Engineer: The target is a MazG-like family protein from Enterococcus: MDELITKVEQWAKDKGLNQADPKEQFLKVAEEFGEIASAMARSNDELFKDSVGDVIVTLIILSMQKGTNVQECLEMAYN

The starting antibody Fv, numbered sequentially along each chain, is: VH: EVQLEQSGAELMKPGASVKISCKATGYVKKHLDIEWIKQRPGHSLEWIGEILTLEGKNYYNEKVKGKVTFTADASSNTAYMQLSSLTSEDSAVYYCARDTVDSNYWGQGTTLTVSS VL: DIELTQSPATLSVTPGDSVSLSCRASQSIDDNLHWYQQKSHESPRLLIKYASTLMSGIPSRFSGSGSGTDFTLSINSVETEDFGVYFCQQVFDLPRTFGGGTKLDIK

Modelled complex:
């Protein structure tokens, strides 16, 4: 899990995604949440997994744009 | 199994435009991340750029600025590369590719010939 | 742009020989280098990711090493199916760039 998060963060930095506008990034997060609902409505297990993954990726990027990281956010919520 | 299927060979005249397609089959994803690579005879591989629909980003090699435009159709899992104002320098094989954590997929290539 | 210099340009060997192909980057790219094989009339095939990670389905006779600016692709006991052109690619920065290639020929 930590290795994948690190790879996604490196990928995001390589493409300059971590420096983009957080408001625009949040709209992409919301769009991907909607895709989860669509997958569930269609009982499409592959699309469901794809959409959950896309939500996680877009949240990782949003966290970076806000000067934090998703692991720190999760640790705060758990504790 | 994922495959990238490219459109067929093109014979074009200088000054024309062409649109090459790259369809992802055997795997259903809502978003596309497709790279485009050029290979001229006697030259190495040249990275043209990338379309990443999840984030709404297109990345272009500065060398092709104004020459190339990437688009995608999510409903058909197809990416497109349009080349404009064709010259003989554009004659090449063009590949689309998809890189993932565990895998790397390449299309079969599309040969473009620009001749007067 | 980050330049990649591959050497030698051509390497002639007999099947069973072991070989090393070199790729040098114009600046440090850490481990952000991939190796491809391209046979005549075929699409490139990814062999090695991130300098040393062998892709699934690639024979174990292939290995990669190096970091920073100097990278090596090694083929232990070359087989006839290995002849073709080998390219390195840097993925450290945009634009992605490729080396000029090393042609592996039968002697």
């Amino acid at each position: 899990m930590d290795e994948l998060i690190t790879k996604v963060e490196q990928w995001a930095k390589d493409k300059g995604l971590n420096q983009a506008d957080p408001k625009e990034q949040f709209l992409k997060v919301a769009e991907e949440f909607g895709e989860i609902a669509s997958a569930m409505a269609r009982s499409n297990d592959e699309l469901f997994k794809d959409s959950v993954g896309d939500v996680i990726v877009t949240l990782i990027i949003l966290s970076m744009q806000k000067g934090t990281n998703v692991q720190e956010c999760l640790e705060m919520a758990y504790n | 199994e994922v495959q990238l299927e490219q459109s067929g060979a093109e014979l074009m005249k200088p000054g024309a435009s062409v649109k090459i397609s790259c369809k992802a089959t055997g795997y259903v994803k809502k978003h596309l991340d497709i790279e485009w690579i050029k290979q001229r005879p006697g030259h190495s591989l040249e990275w043209i750029g990338e379309i990443l629909t999840l984030e709404g980003k297109n990345y272009y090699n500065e060398k092709v600025k104004g020459k190339v435009t990437f688009t995608a159709d999510a409903s058909s899992n197809t990416a497109y590369m349009q080349l404009s104002s064709l010259t003989s320098e554009d004659s090449a094989v063009y590949y689309c590719a998809r890189d993932t954590v565990d895998s790397n997929y390449w299309g079969q290539g599309t040969t473009l010939t620009v001749s007067s | 742009d980050i330049e990649l210099t591959q050497s030698p340009a051509t390497l002639s060997v007999t099947p069973g020989d072991s070989v090393s192909l070199s790729c040098r980057a114009s600046q440090s790219i850490d481990d952000n280098l991939h190796w491809y094989q391209q046979k005549s009339h075929e699409s490139p095939r990814l062999l090695i990711k991130y300098a040393s990670t062998l892709m699934s389905g690639i024979p174990s006779r292939f290995s990669g090493s190096g970091s920073g600016t100097d990278f090596t692709l090694s083929i232990n006991s070359v087989e006839t199916e290995d002849f073709g052109v080998y390219f390195c690619q840097q993925v450290f920065d945009l634009p992605r760039t490729f080396g000029g290639g090393t042609k592996l020929d039968i002697k």

Analyst: All structures and binding effects discussed here are computed predictions, not measurements.

Engineer: The first design combines VH Asp33Asn, Glu50Leu and Gly56Tyr. VH Glu50 starts with a salt bridge to target Lys15, while VH Asp33 and Gly56 graze target Trp11 and Lys28, respectively.

Analyst: Predicted affinity falls sharply, and no reliable pose emerges. Leucine may leave target Lys15 short of a polar partner, and tyrosine may crowd the space around a former glycine.

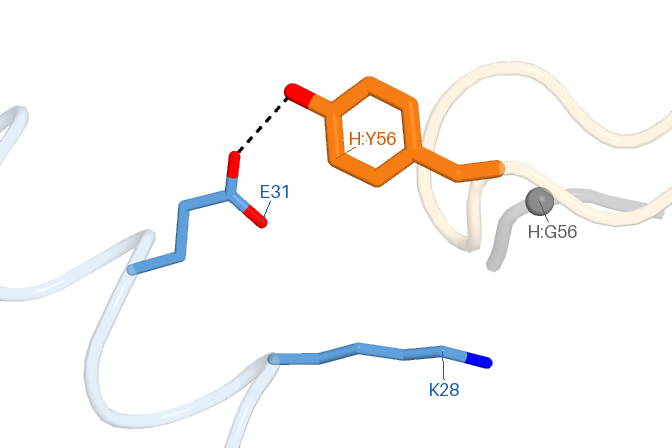
VH Gly56Tyr beside target Lys28 and Glu31, with old side chains gray, new ones orange and target residues blue. These views use one predicted model apiece and draw its polar contacts as dashes; the discussion ignores those that don't recur across predictions.

Engineer: What about VH Lys29Tyr, Leu52Lys and Leu54Gln? VH Lys29 pairs with target Asp50, VH Leu52 rests on target Trp11, and VH Leu54 lies against target Glu32, Asp54, Val57 and Thr58.

Analyst: This is far inferior by the score, with an uncertain binding mode. Making both leucines polar probably sacrifices hydrophobic packing.

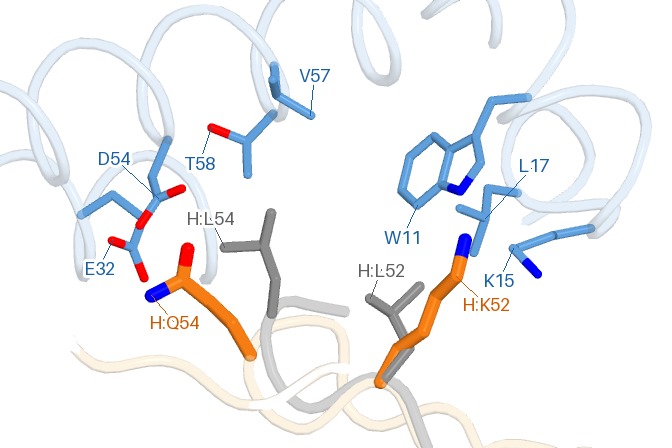
VH Leu54Gln and Leu52Lys, overlaid on the earlier pose near target Trp11, Lys15 and Val57.

Engineer: Next come VH Glu55His and Val101Leu. The glutamate hydrogen-bonds to target Gln25 and packs against target Leu17 and Ile61; the valine brushes target Leu4 and Lys7.

Analyst: Predicted affinity is much lower. Without a dependable pose, the contacts cannot tell us which swap is responsible.

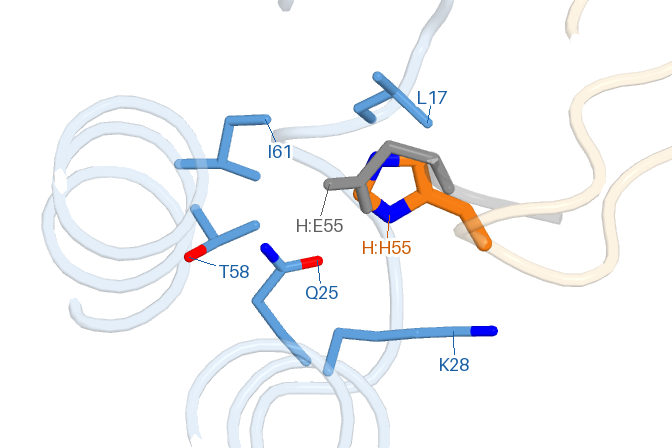
VH Glu55His among target Leu17, Gln25 and Ile61.

Engineer: Suppose we take VH Glu55Asp and Gly56Asp with VL Leu94Met, where the leucine only skims target Asp14?

Analyst: Predicted affinity falls, and the pose is unresolved. Aspartate at VH 55 keeps the charge but may be too short to reach target Gln25.

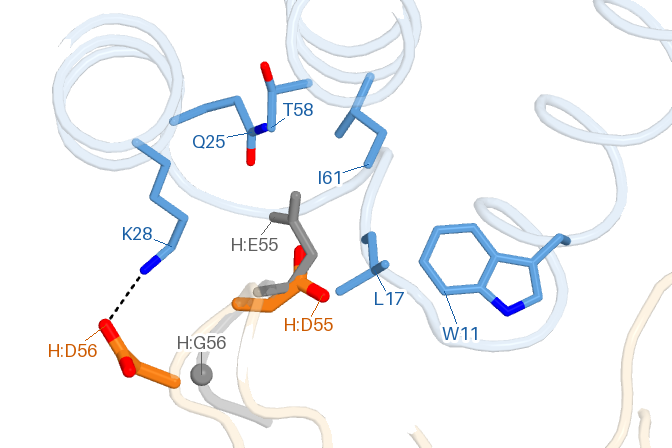
VH Glu55Asp and Gly56Asp near target Gln25 and Lys28.

Engineer: How do VH Lys29Gly and Asp33Tyr fare? They replace the partner of target Asp50 and a marginal contact with target Trp11.

Analyst: The design is greatly inferior by the score and has no trustworthy pose. The lost salt bridge or the added ring could be responsible.

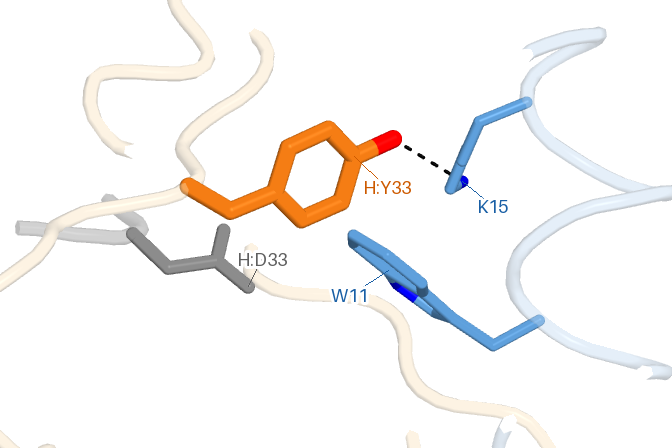
VH Asp33Tyr beside target Trp11 and Lys15.

Engineer: Now pair VH Lys29Gly with VH Gly56Ser, at the glycine that grazes target Lys28.

Analyst: Predicted affinity rises, and this becomes the template, the design that further swaps build on. VH Gly29 hardly reaches target Asp50, but VH Ser56 hydrogen-bonds to target Lys28, and VH Val101 settles against target Lys7. The salt bridge seems dispensable, which casts suspicion on the previous design's tyrosine.

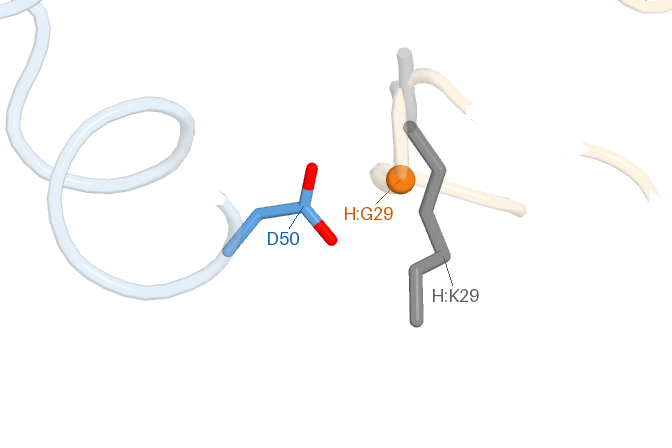
VH Lys29Gly beside target Asp50.

Engineer: What of VH Val28Thr and Ile34Met with VL Arg96His? The valine brushes target Glu46, and the isoleucine has no lasting contact. The arginine bridges to target Asp14 but sits near the positive target Lys15.

Analyst: This is superior by the score, so all three carry forward. VL His96 hydrogen-bonds to the backbone of target Asp14, while neither new VH residue makes steady contact. VH Glu35 gains a salt bridge to target Lys15, and VH His31 bonds to target Asp54, though VH Lys30 loses its bridge to target Glu32. Relieving repulsion near target Lys15 is a plausible explanation.

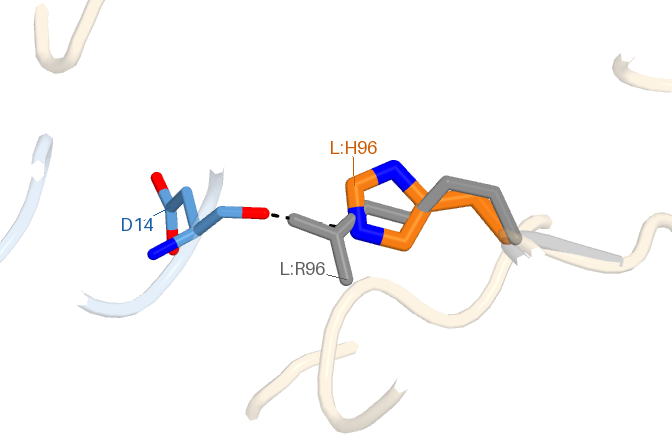
VL Arg96His beside target Asp14, with the old binder overlaid on the new pose.

Engineer: Consider VH Lys30Thr with VL Asp31Asn and Met55Glu. The lysine packs against target Asp50 and bridges to target Asp54; neither VL residue has a steady contact.

Analyst: Predicted affinity is about unchanged, so the template stays. VH Thr30 packs against target Asp50 and hydrogen-bonds to it, perhaps offsetting the lost bridge. The VL positions remain disengaged.

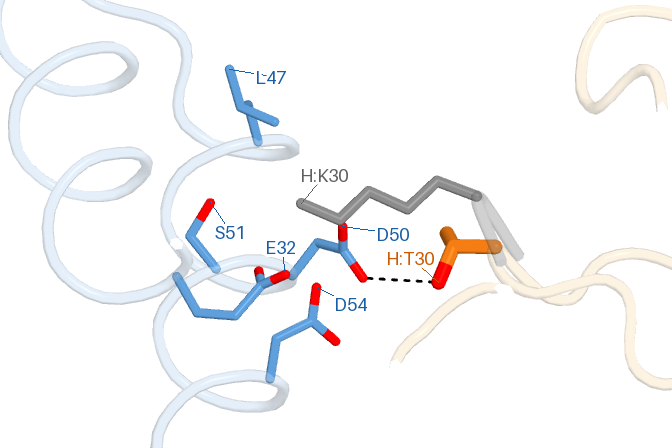
VH Lys30Thr near target Asp50 and Asp54.

Engineer: And VH Lys30Gly and Asp102Glu with VL Leu94Ile? VH Asp102 forms a salt bridge with target Lys7, and VL Leu94 skims target Asp14, Lys15 and Gly16.

Analyst: Predicted affinity falls steeply, leaving no credible pose. Glycine offers target Asp50 no side chain, and the longer glutamate may misplace its charge.

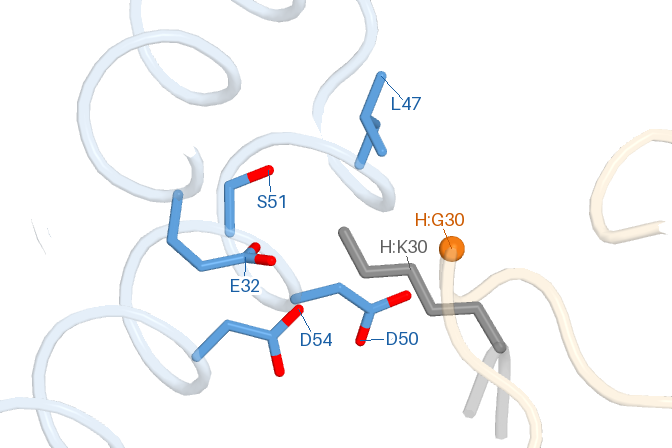
VH Lys30Gly near target Asp50 and Asp54.

Engineer: Take VH Glu55Tyr and Tyr59Ala with VL Tyr50Ile. VH Glu55 still bonds to target Gln25, and VH Tyr59 lightly touches the stretch around target Leu17. VL Tyr50 packs against target Gln10 and Asp14, hydrogen-bonding to the latter.

Analyst: By the score it is far inferior, and its placement is uncertain. Disturbing two hydrogen-bonding sites together may be too costly.

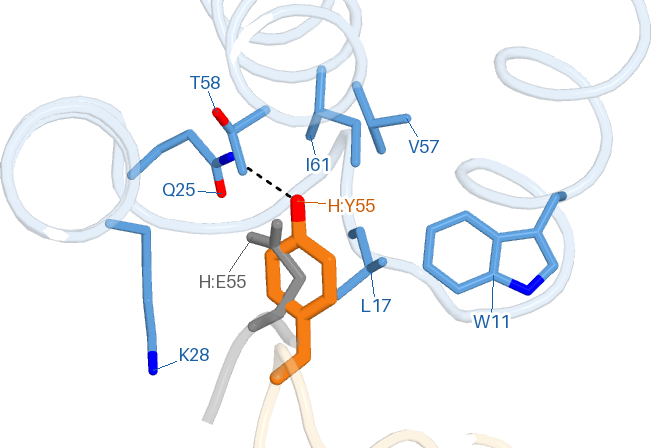
VH Glu55Tyr among target Leu17, Gln25 and Ile61.

Engineer: What happens with VH Lys30Thr, VH Glu50His and VL Asp93Ser? In the template, VH Glu50 only packs against target Lys15, and VL Asp93 has no stable contact.

Analyst: Predicted affinity is higher, making this the new template. VH His50 keeps the packing and adds a hydrogen bond to the backbone of target Lys15, while VH Asp99 gains a salt bridge to that lysine. VH Thr30 again bonds to target Asp50, and VL Ser93 stays disengaged. The threonine came with no gain earlier, so histidine is the likelier contributor, though it is not isolated.

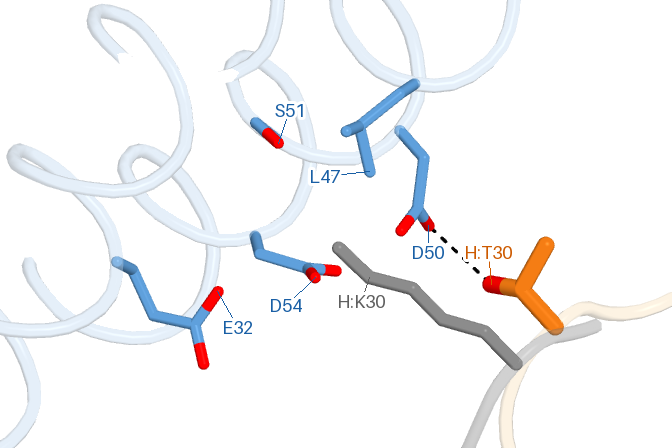
VH Lys30Thr beside target Asp50, Ser51 and Asp54.

Engineer: Next are VH Asp33Tyr and Leu52Gln. The aspartate grazes target Trp11, and the leucine now packs against target Lys15 and Leu17.

Analyst: Predicted affinity is far lower. VH Tyr33 packs against target Trp11 and Lys15, but VH Gln52 retains only target Leu17. Backbone hydrogen bonds vanish between VH Leu54 and target Lys28, and between VH Asp99 and target Lys15. The ring may gain its contacts by displacing its neighbors.

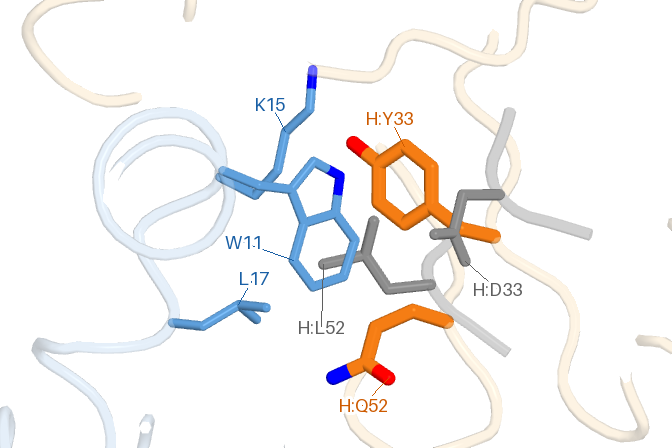
VH Leu52Gln and Asp33Tyr near target Trp11, Lys15 and Leu17.

Engineer: How about VH Leu52Pro and Val101Glu with VL Tyr50Phe? The valine sits against target Lys7, Gln10 and Trp11, and the tyrosine bonds to target Asp14.

Analyst: The result is much inferior by the score, with no convincing pose. Proline may distort CDR-H2, glutamate puts charge against an aromatic ring, and phenylalanine lacks the bonding hydroxyl. Any could matter.

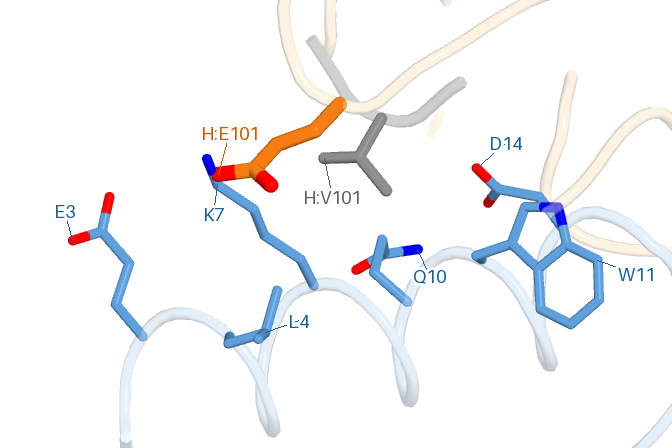
VH Val101Glu, overlaid on the earlier pose near target Lys7, Gln10 and Trp11.

Engineer: Then VH Asp99Glu with VL Tyr50Asp and Leu94Asn? VH Asp99 holds target Lys15 by a salt bridge and a backbone hydrogen bond, despite the nearby target Asp14. VL Leu94 rests on target Gly16.

Analyst: Predicted affinity falls. VH Glu99 keeps only the backbone bond, and VL Asp50 loses the tyrosine's contacts, possibly repelled by target Asp14. VL Asn94 bonds to the backbone of target Lys15, apparently too little compensation.

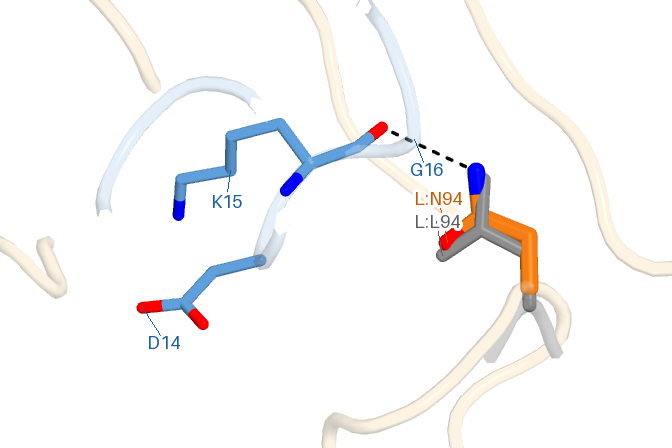
VL Leu94Asn beside target Asp14, Lys15 and Gly16.

Engineer: Another design has VH His31Asn, Asp99Ile and Asp102Gln. The histidine packs against and bonds to target Asp54; the aspartates pair with target Lys15 and Lys7.

Analyst: Here predicted affinity is drastically lower, and no firm pose appears. Removing both acids probably deprives those lysines of important partners.

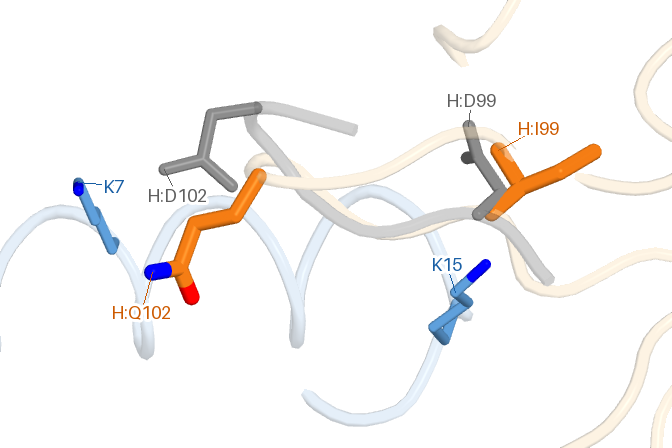
VH Asp102Gln and Asp99Ile, overlaid on the earlier pose near target Lys7 and Lys15.

Engineer: What about VH His31Leu and Glu55His with VL Leu94Val, at the contacts with target Asp54, Gln25 and Gly16, respectively?

Analyst: It is far inferior by the score. VH His55 preserves the glutamate's contacts and adds target Trp11. However, VH Leu31 disengages, VL Val94 makes only glancing contact, and VH Asp99 loses its salt bridge. Leucine's inability to bond to target Asp54 may contribute, though both designs with VH His55 fare poorly.

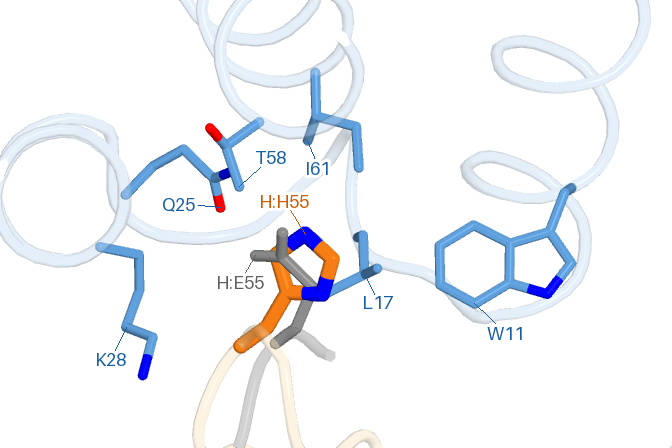
VH Glu55His among target Trp11, Leu17, Gln25 and Ile61.

Engineer: Consider VH Ser56Asn, Lys57Tyr and Asp99Ile. The serine bonds to target Lys28, the lysine lies on target Leu17 and bridges to target Glu24, and the aspartate holds target Lys15.

Analyst: Predicted affinity is lower. VH Asn56 loses contact, VH Tyr57 keeps only the packing, and VH Ile99 only the backbone bond. VH Asp33 now engages target Trp11 and Lys15, but that seems insufficient to replace the lost polar pairings.

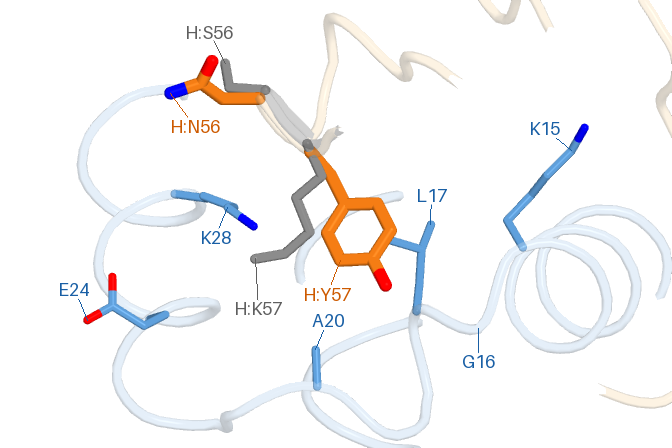
VH Lys57Tyr and Ser56Asn near target Leu17, Glu24 and Lys28.

Engineer: And VH Leu52Thr with VL Asn32Leu? The leucine covers target Lys15 and Leu17, while the asparagine brushes target Gln10 and Asp14.

Analyst: Predicted affinity falls a long way. VL Leu32 remains marginal, and VH Thr52 touches only target Leu17. VH Thr30 gains hydrogen bonds, but VH Leu54 loses its bond to target Lys28, and VH Glu55 loses target Gln25 and Ile61. Leucine at VH 52 likely helps seat the whole loop.

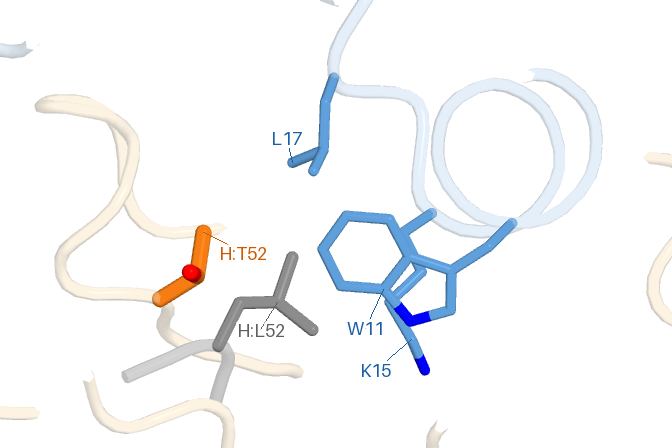
VH Leu52Thr near target Trp11, Lys15 and Leu17.

Engineer: Which design is best overall?

Analyst: The template carrying VH Val28Thr, Lys29Gly, Lys30Thr, Ile34Met, Glu50His and Gly56Ser with VL Asp93Ser and Arg96His. Its predicted affinity is far higher than the start's, and its modelled interface is confident: VH: EVQLEQSGAELMKPGASVKISCKATGYTGTHLDMEWIKQRPGHSLEWIGHILTLESKNYYNEKVKGKVTFTADASSNTAYMQLSSLTSEDSAVYYCARDTVDSNYWGQGTTLTVSS VL: DIELTQSPATLSVTPGDSVSLSCRASQSIDDNLHWYQQKSHESPRLLIKYASTLMSGIPSRFSGSGSGTDFTLSINSVETEDFGVYFCQQVFSLPHTFGGGTKLDIK

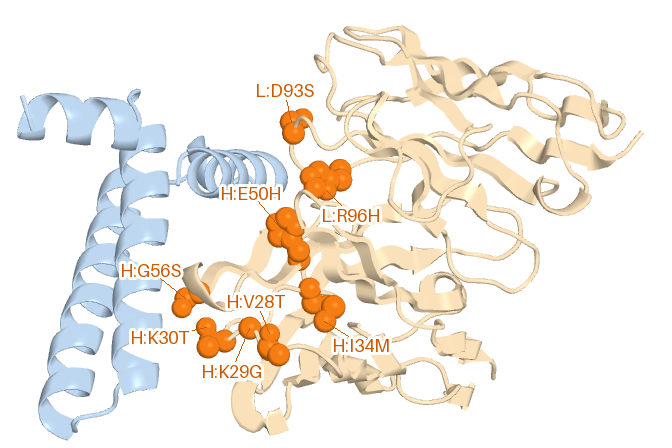
The final complex, with the target pale blue, the binder pale orange and side chains differing from the start as orange spheres.

Engineer: What does this target want from a binder?

Analyst: The predictions favor acids at VH 35 and 99 for target Lys15 and at VH 102 for target Lys7, with histidines at VH 50 and VL 96 bonding to the backbone of target Lys15 and Asp14. In CDR-H2, they favor leucines at VH 52 and 54 for packing, VH Glu55 for target Gln25, a small serine at VH 56 for target Lys28, and VH Lys57 for target Glu24. Hydrogen-bond donors suit the other target acids: VH Thr30 for Asp50, VH His31 for Asp54 and VL Tyr50 for Asp14. VH Val101 supplies compact packing against target Trp11.

They disfavor tyrosine at VH 33, polar residues or proline at VH 52, losing the VL Tyr50 hydroxyl and positive charge beside target Lys15. Since the swaps come in groups, each individual preference remains an inference.